# A helical minibinder against a Macrococcus UPF0178 protein

The surface covered by the binder ran along a helix and neighbouring loops of the Macrococcus UPF0178 protein ERX29_03925, then onto a second helix and a strand. It mixed hydrophobic side chains with polar and charged ones. Nothing was measured: all structures and outcomes came from structure prediction.

Target sequence: MQRIIVDADASPVIDEVIDVAQQKMIEVLLVKNFNHFSHYVYPDFVKIYYVDEGADSADYKIVQLSVPDDIVITQDYGLASLLLNKNVTVMHHNGYLYTPDNINQLLMIRHQSSQMRQAGIRTKGPGKFTAENKKTFKNILQSMIESQR

Starting binder, 94 residues: QKDEKEEKDFLIKLLRYLIYLQAQLVYILMKLKGGSGDHDDDDDDDFDDDDDDDGADDDEFRFLKKMFMKLEDMQDFVLEELFQLEFEMFEENQ

Each mutant was compared with the working design, the best so far, and its swaps were kept only if it came out ahead. Swaps always refer to the binder, whose first helix carried the altered positions 8 to 30, its second helix 61 to 91, and a loop 94.

## p.Arg16Lys + p.Phe90Trp

Arg16 grazed target Gln105, while Phe90 rested against target Thr89, Leu97, Met144 and Gln148. The mutant was predicted to bind better and became the working design. Lys16 settled against Gln105, and Trp90 added target Ser147 to the old ring's partners. The larger indole may have covered this patch more fully, though neither swap was tested alone.

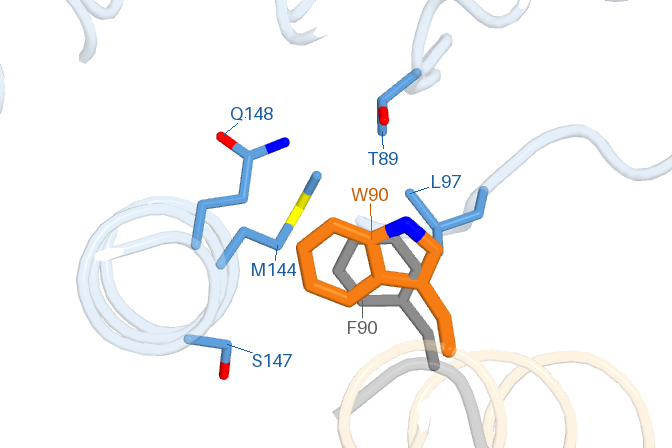
Close-up of p.Phe90Trp with target Leu97, Met144 and Ser147 (old side chain gray, new orange, target blue). These views use one predicted model apiece and draw its polar contacts as dashes; the text follows the consensus of the predictions, so the two can differ.

## p.Met30Leu + p.Glu86Thr + p.Trp90Ala

Met30 touched target Ala119, Glu86 hydrogen-bonded to target Thr99 and Asn102, and Trp90 covered the patch around target Met144. Predicted affinity fell sharply. Leu30 and Thr86 only brushed the target, and Ala90 lost steady contact. Removing both the ring and the hydrogen bonds probably loosened this end of the interface.

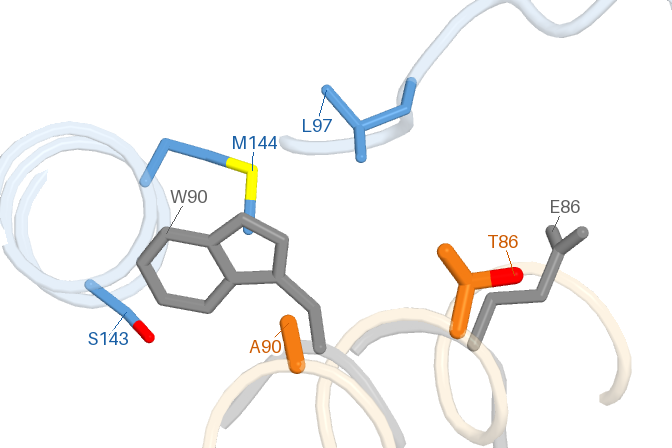
p.Trp90Ala + p.Glu86Thr near target Leu97 and Met144, with the old binder overlaid on the new pose.

## p.Ala23Gln + p.Glu72Asp

Ala23 hardly reached target Gln112; Glu72 hydrogen-bonded to the backbone of target Lys124. The pair was predicted to be tolerated, without benefit. Gln23 hydrogen-bonded to target Gln112 and Gln115, while the shorter Asp72 lost contact. These effects may have cancelled, or both been small.

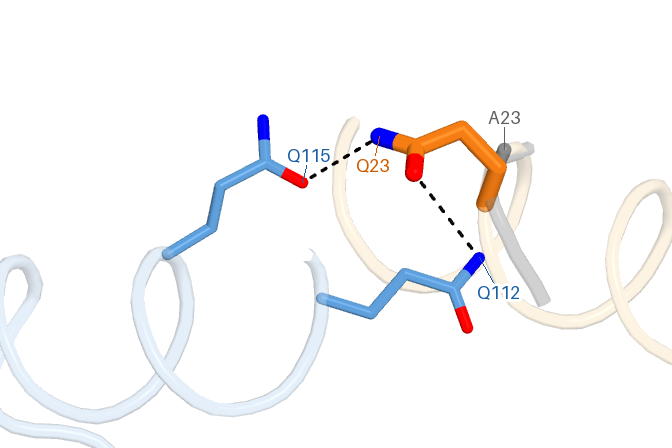
p.Ala23Gln with target Gln112 and Gln115.

## p.Ile19Met + p.Asp73Gly + p.Glu91Arg

Ile19 lay against target Gln105, Met108 and Ile109. Asp73 formed a salt bridge with target Lys124, and Glu91 hydrogen-bonded to target Ser143 and Ser147. This mutant scored far below the working design. Met19 lost Gln105, Gly73 lost the salt bridge, and Arg91 merely skimmed the serines. Glycine may also have destabilized the helix.

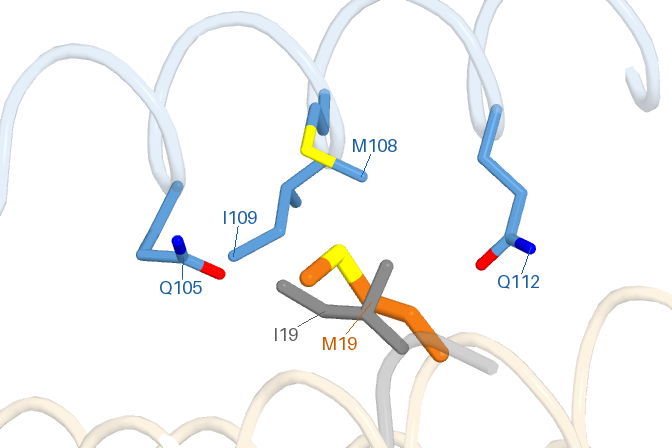
p.Ile19Met with target Gln105, Met108 and Ile109.

## p.Met74Lys + p.Phe87Leu

Met74 had no lasting target contact, whereas Phe87 touched target Leu97, Ile140 and Met144. Predicted affinity held about level. Lys74 also stayed clear, and Leu87 kept the same partners, suggesting that position 87 needed hydrophobic bulk but not necessarily a ring.

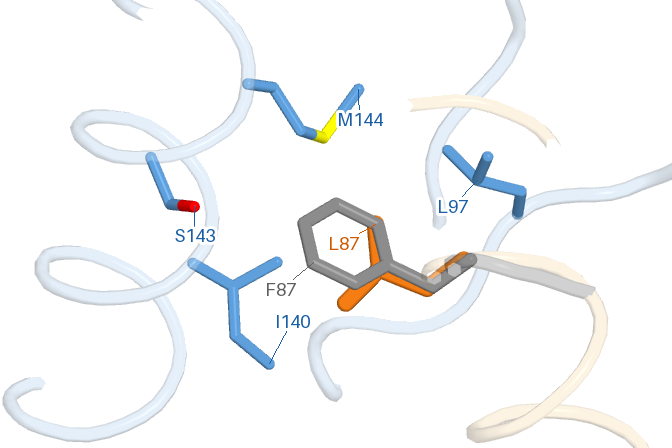
p.Phe87Leu with target Leu97, Ile140 and Met144.

## p.Gln22Glu + p.Glu72Met

Gln22 leaned on target Gln112, and Glu72 held the backbone of target Lys124. The mutant was predicted to bind about equally well. Both new side chains made only glancing contact, and binder Asp73 and Asp76 lost their salt bridges to Lys124. That lysine therefore seemed a dispensable partner.

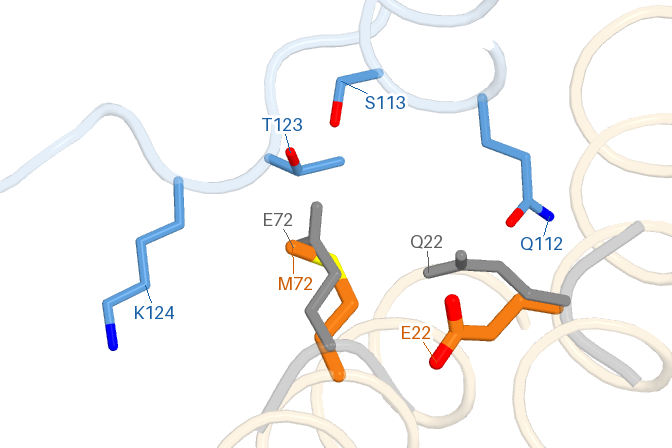
p.Glu72Met + p.Gln22Glu with target Gln112, Thr123 and Lys124.

## p.Ile12Val + p.Glu86Lys

Ile12 touched target Asp101. Glu86 hydrogen-bonded to target Thr99 and Asn102, close to the like charge of Asp101. The swaps were predicted to be severely damaging. The complex could not be modelled with confidence, leaving no reliable new contacts. Charge reversal might have looked attractive beside Asp101, but lysine cannot accept hydrogen bonds as glutamate does, which may have mattered more.

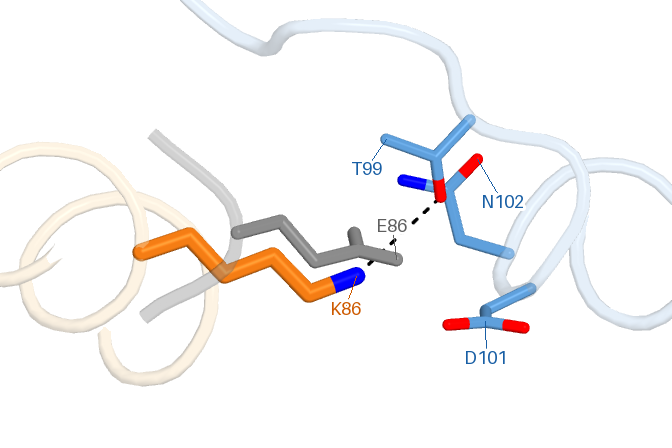
p.Glu86Lys with target Thr99, Asp101 and Asn102.

## p.Phe68Trp + p.Glu72Asp + p.Gln94Asn

Phe68 contacted target Met116, Glu72 target Lys124, and Gln94 target Ser147 and Gln148. Predicted affinity was essentially unchanged. Trp68 kept Met116, reached target Thr123 and hydrogen-bonded to target Gln112, while the shortened side chains largely withdrew. Position 68 apparently had room for a bigger ring.

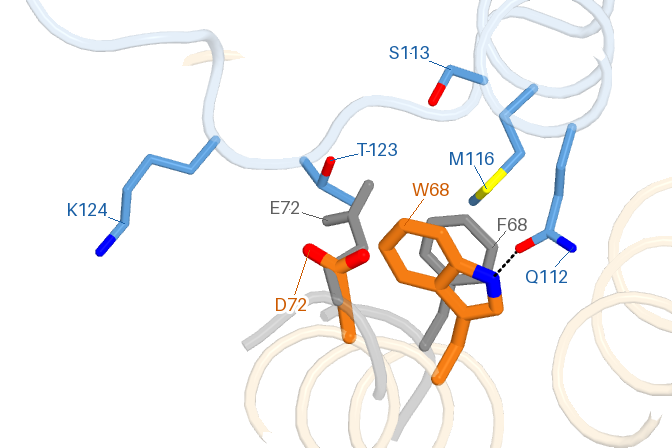
p.Phe68Trp + p.Glu72Asp with target Gln112, Met116 and Lys124.

## p.Leu15Ala + p.Phe68Tyr

Leu15 sat against target Gln105, and Phe68 against target Met116. The mutant scored level with the working design. Ala15 nearly lost contact, while Tyr68 kept Met116, so the leucine's bulk appeared nonessential.

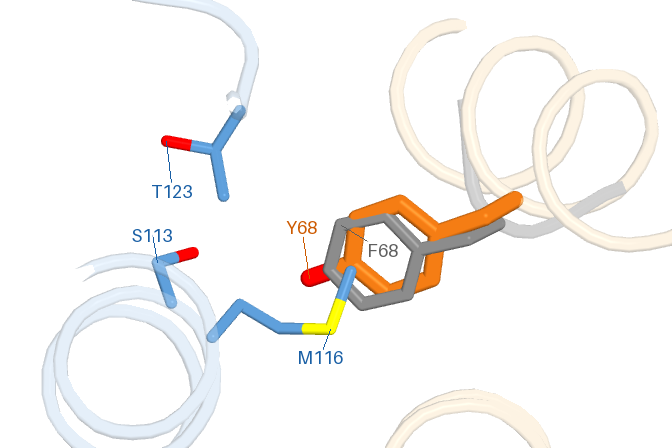
p.Phe68Tyr with target Met116 and Thr123.

## p.Ile19Met + p.Lys65Tyr

Ile19 spanned target Gln105, Met108 and Ile109; Lys65 touched target Ile121, near the positive charge of target Arg122. Binding was predicted to be weaker. Tyr65 gained packing and a backbone hydrogen bond with Arg122, but Met19 again lost Gln105. Branched isoleucine may have fitted better than flexible methionine, although the tyrosine could also have been responsible.

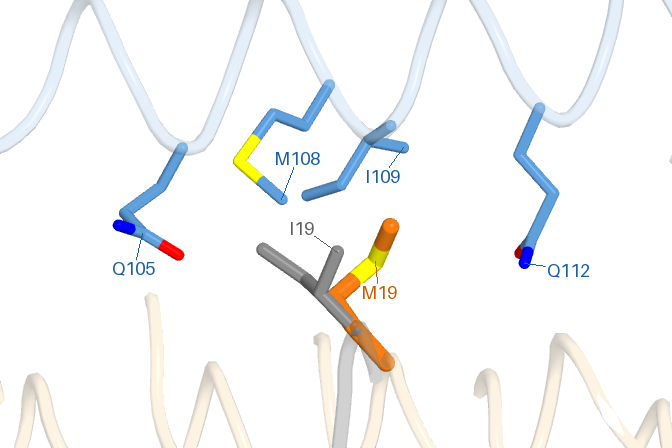
p.Ile19Met with target Gln105, Met108, Ile109 and Gln112.

## p.Leu29Phe + p.Leu82Arg + p.Gln94Asn

Leu29 met target Met116, Leu82 grazed target Asn102, and Gln94 touched target Ser147 and Gln148. The mutant was predicted to bind much worse. Phe29 moved to target Ile121, Arg82 hydrogen-bonded to target Gln105 and the Asp101 backbone, and Asn94 retreated. Binder Ile12, Lys16 and Ile19 lost packing contacts, suggesting that the larger side chains had displaced the first helix.

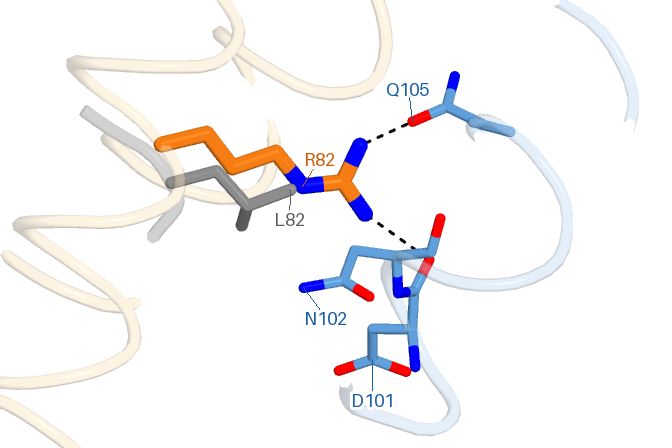
p.Leu82Arg with target Asp101, Asn102 and Gln105.

## p.Gln22Lys + p.Val26Ile + p.Phe68Tyr

Gln22 touched target Gln112, while Val26 and Phe68 shared target Met116. Predicted affinity rose, and this mutant became the working design. Lys22 hydrogen-bonded to Gln112, Ile26 extended to target Gln112 and Gln115, and Tyr68 reached target Thr123. Tyrosine had appeared earlier without benefit, so the gain more likely involved the new hydrogen bond or isoleucine's extra carbon.

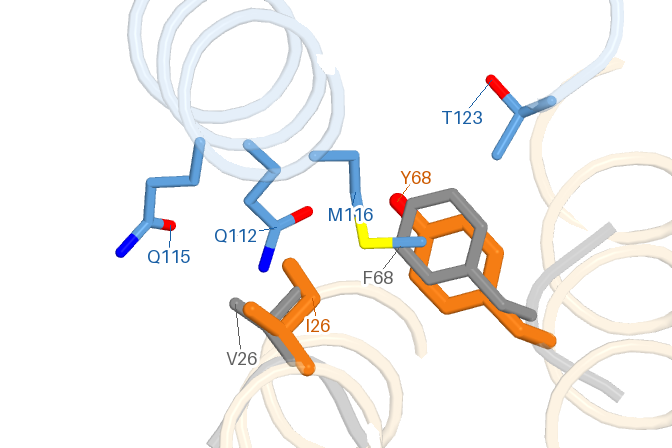
p.Val26Ile + p.Phe68Tyr with target Gln112, Gln115, Met116 and Thr123.

## p.Lys22Thr + p.Ile26Phe + p.Lys65Tyr

Lys22 hydrogen-bonded to target Gln112, Ile26 lay across target Gln112, Gln115 and Met116, and Lys65 engaged target Ile121 and Arg122. The combination was predicted to be damaging. Thr22 lost the hydrogen bond, Phe26 traded Gln112 for target Ala119 and Ile121, and Tyr65 added packing against Arg122. The rings may have crowded that loop, since binder Lys33 and Phe61 lost Ile121.

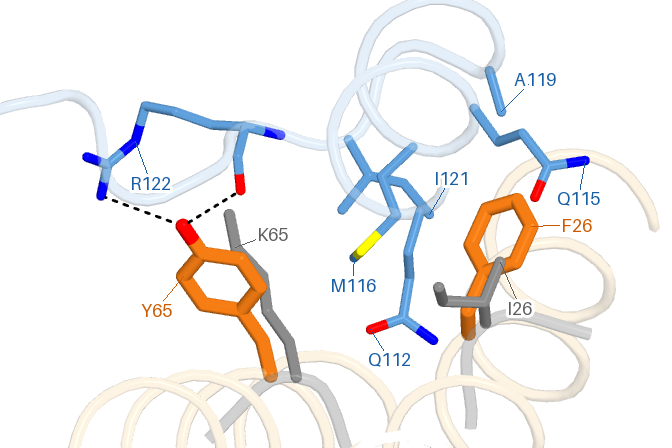
p.Ile26Phe + p.Lys65Tyr with target Met116, Ala119, Ile121 and Arg122.

## p.Lys22Tyr + p.Phe61Leu + p.Glu91Asp

Lys22 hydrogen-bonded to target Gln112, Phe61 touched target Ile121, and Glu91 bridged target Ser143 and Ser147. This mutant scored below the working design. Tyr22 packed against Gln112 and target Met116 without the hydrogen bond, Leu61 lost contact, and Asp91 held only Ser147. Shorter reach at 61 and 91 plausibly contributed.

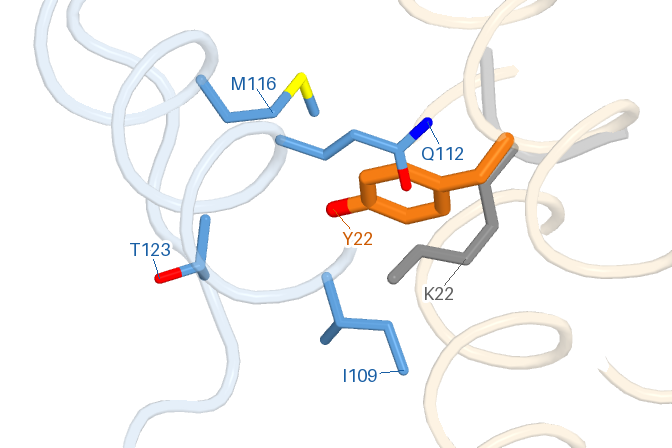
p.Lys22Tyr with target Gln112 and Met116.

## p.Lys16Leu + p.Gln75Asn + p.Leu79Phe

Lys16 rested on target Gln105; Gln75 and Leu79 both met target Ile109. The mutant was predicted to bind more weakly. Yet Leu16 added target Met108, Asn75 kept Ile109, and Phe79 added target Gln105 and Leu106. Despite some losses elsewhere, the contacts offered no clear explanation.

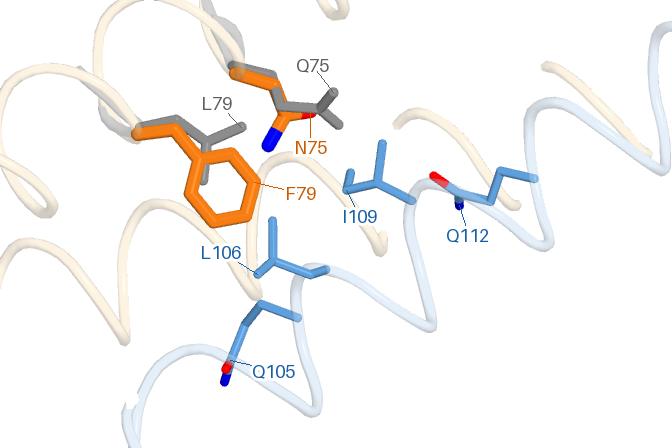
p.Leu79Phe + p.Gln75Asn with target Gln105, Leu106 and Ile109.

## p.Ala23Gln + p.Met30Val + p.Tyr68Phe

Ala23 brushed target Gln112, Met30 touched target Ala119, and Tyr68 contacted target Met116 and Thr123. These swaps were predicted to be tolerated. Gln23 again hydrogen-bonded to target Gln112 and Gln115 without net gain, Val30 kept Ala119, and Phe68 lost Thr123. The tyrosine hydroxyl thus seemed optional.

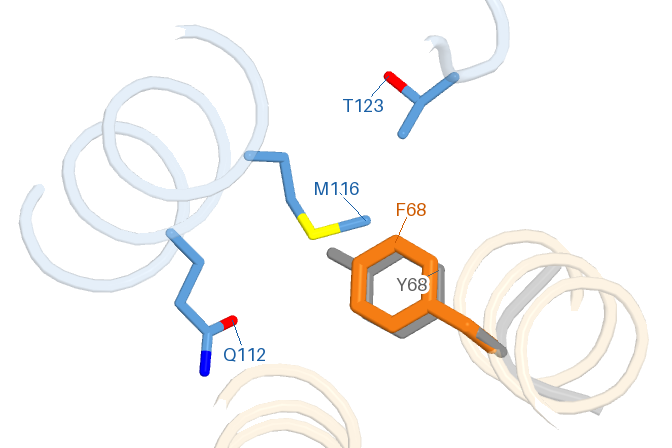
p.Tyr68Phe with target Met116 and Thr123.

## p.Lys8Tyr + p.Glu72Asn + p.Trp90His

Lys8 formed a salt bridge with target Asp101, Glu72 now only grazed target Thr123, and Trp90 covered target Thr89, Leu97, Met144, Ser147 and Gln148. Predicted affinity fell. Tyr8 offered packing in place of charge pairing, Asn72 lost contact, and His90 retained only Leu97. The smaller, more polar ring probably left the patch underfilled, and the missing salt bridge may have added to the cost.

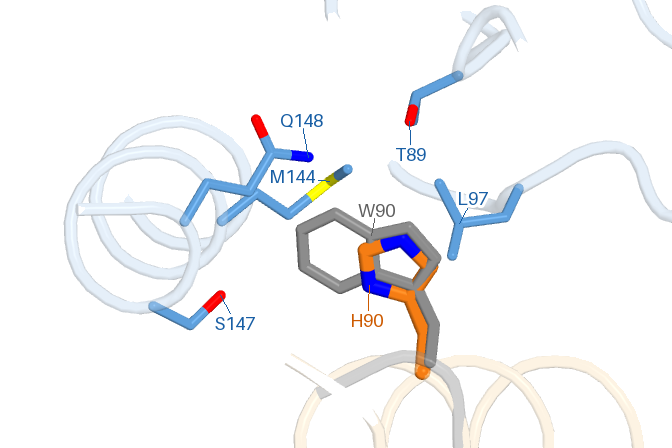
p.Trp90His with target Thr89, Leu97 and Met144.

## What the predictions favored on this surface

The best design carried p.Arg16Lys + p.Gln22Lys + p.Val26Ile + p.Phe68Tyr + p.Phe90Trp. It had a confidently modelled interface and was predicted to bind far better than the starting binder.

Final sequence: QKDEKEEKDFLIKLLKYLIYLKAQLIYILMKLKGGSGDHDDDDDDDFDDDDDDDGADDDEFRFLKKMYMKLEDMQDFVLEELFQLEFEMWEENQ

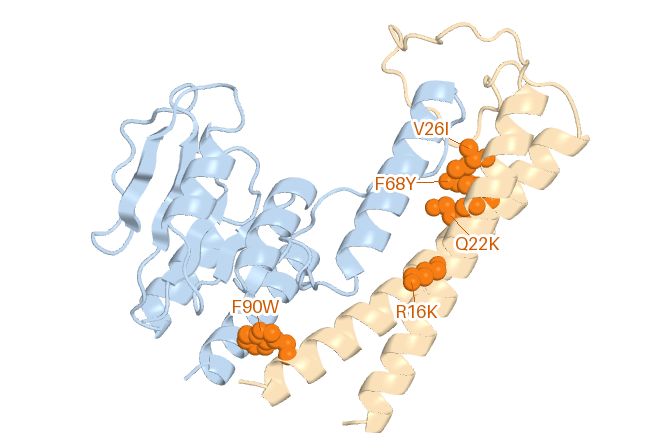
The final complex, with the target pale blue, the binder pale orange and side chains changed from the start as orange spheres.

Because swaps came in groups, individual preferences remained inferences. Around target Leu97 and Met144, the predictions favored a large aromatic at binder position 90, best tryptophan, supported by phenylalanine or leucine at 87. On either side, they favored glutamates accepting hydrogen bonds: binder Glu86 from target Thr99 and Asn102, and binder Glu91 from target Ser143 and Ser147.

Along the target helix from Gln105 to Met116, they favored isoleucine at binder positions 19 and 26, lysine at 22 to bond with target Gln112, and any of the tested aromatics at 68. Binder position 72 and the salt bridges to target Lys124 seemed to matter little.

The predictions argued against shrinking Trp90, replacing Glu86 or Glu91, and putting methionine at 19. Extra bulk at binder positions 29, 65, 79 and 82, or a ring at 26, appeared only in mutants that scored lower, even when it made new contacts.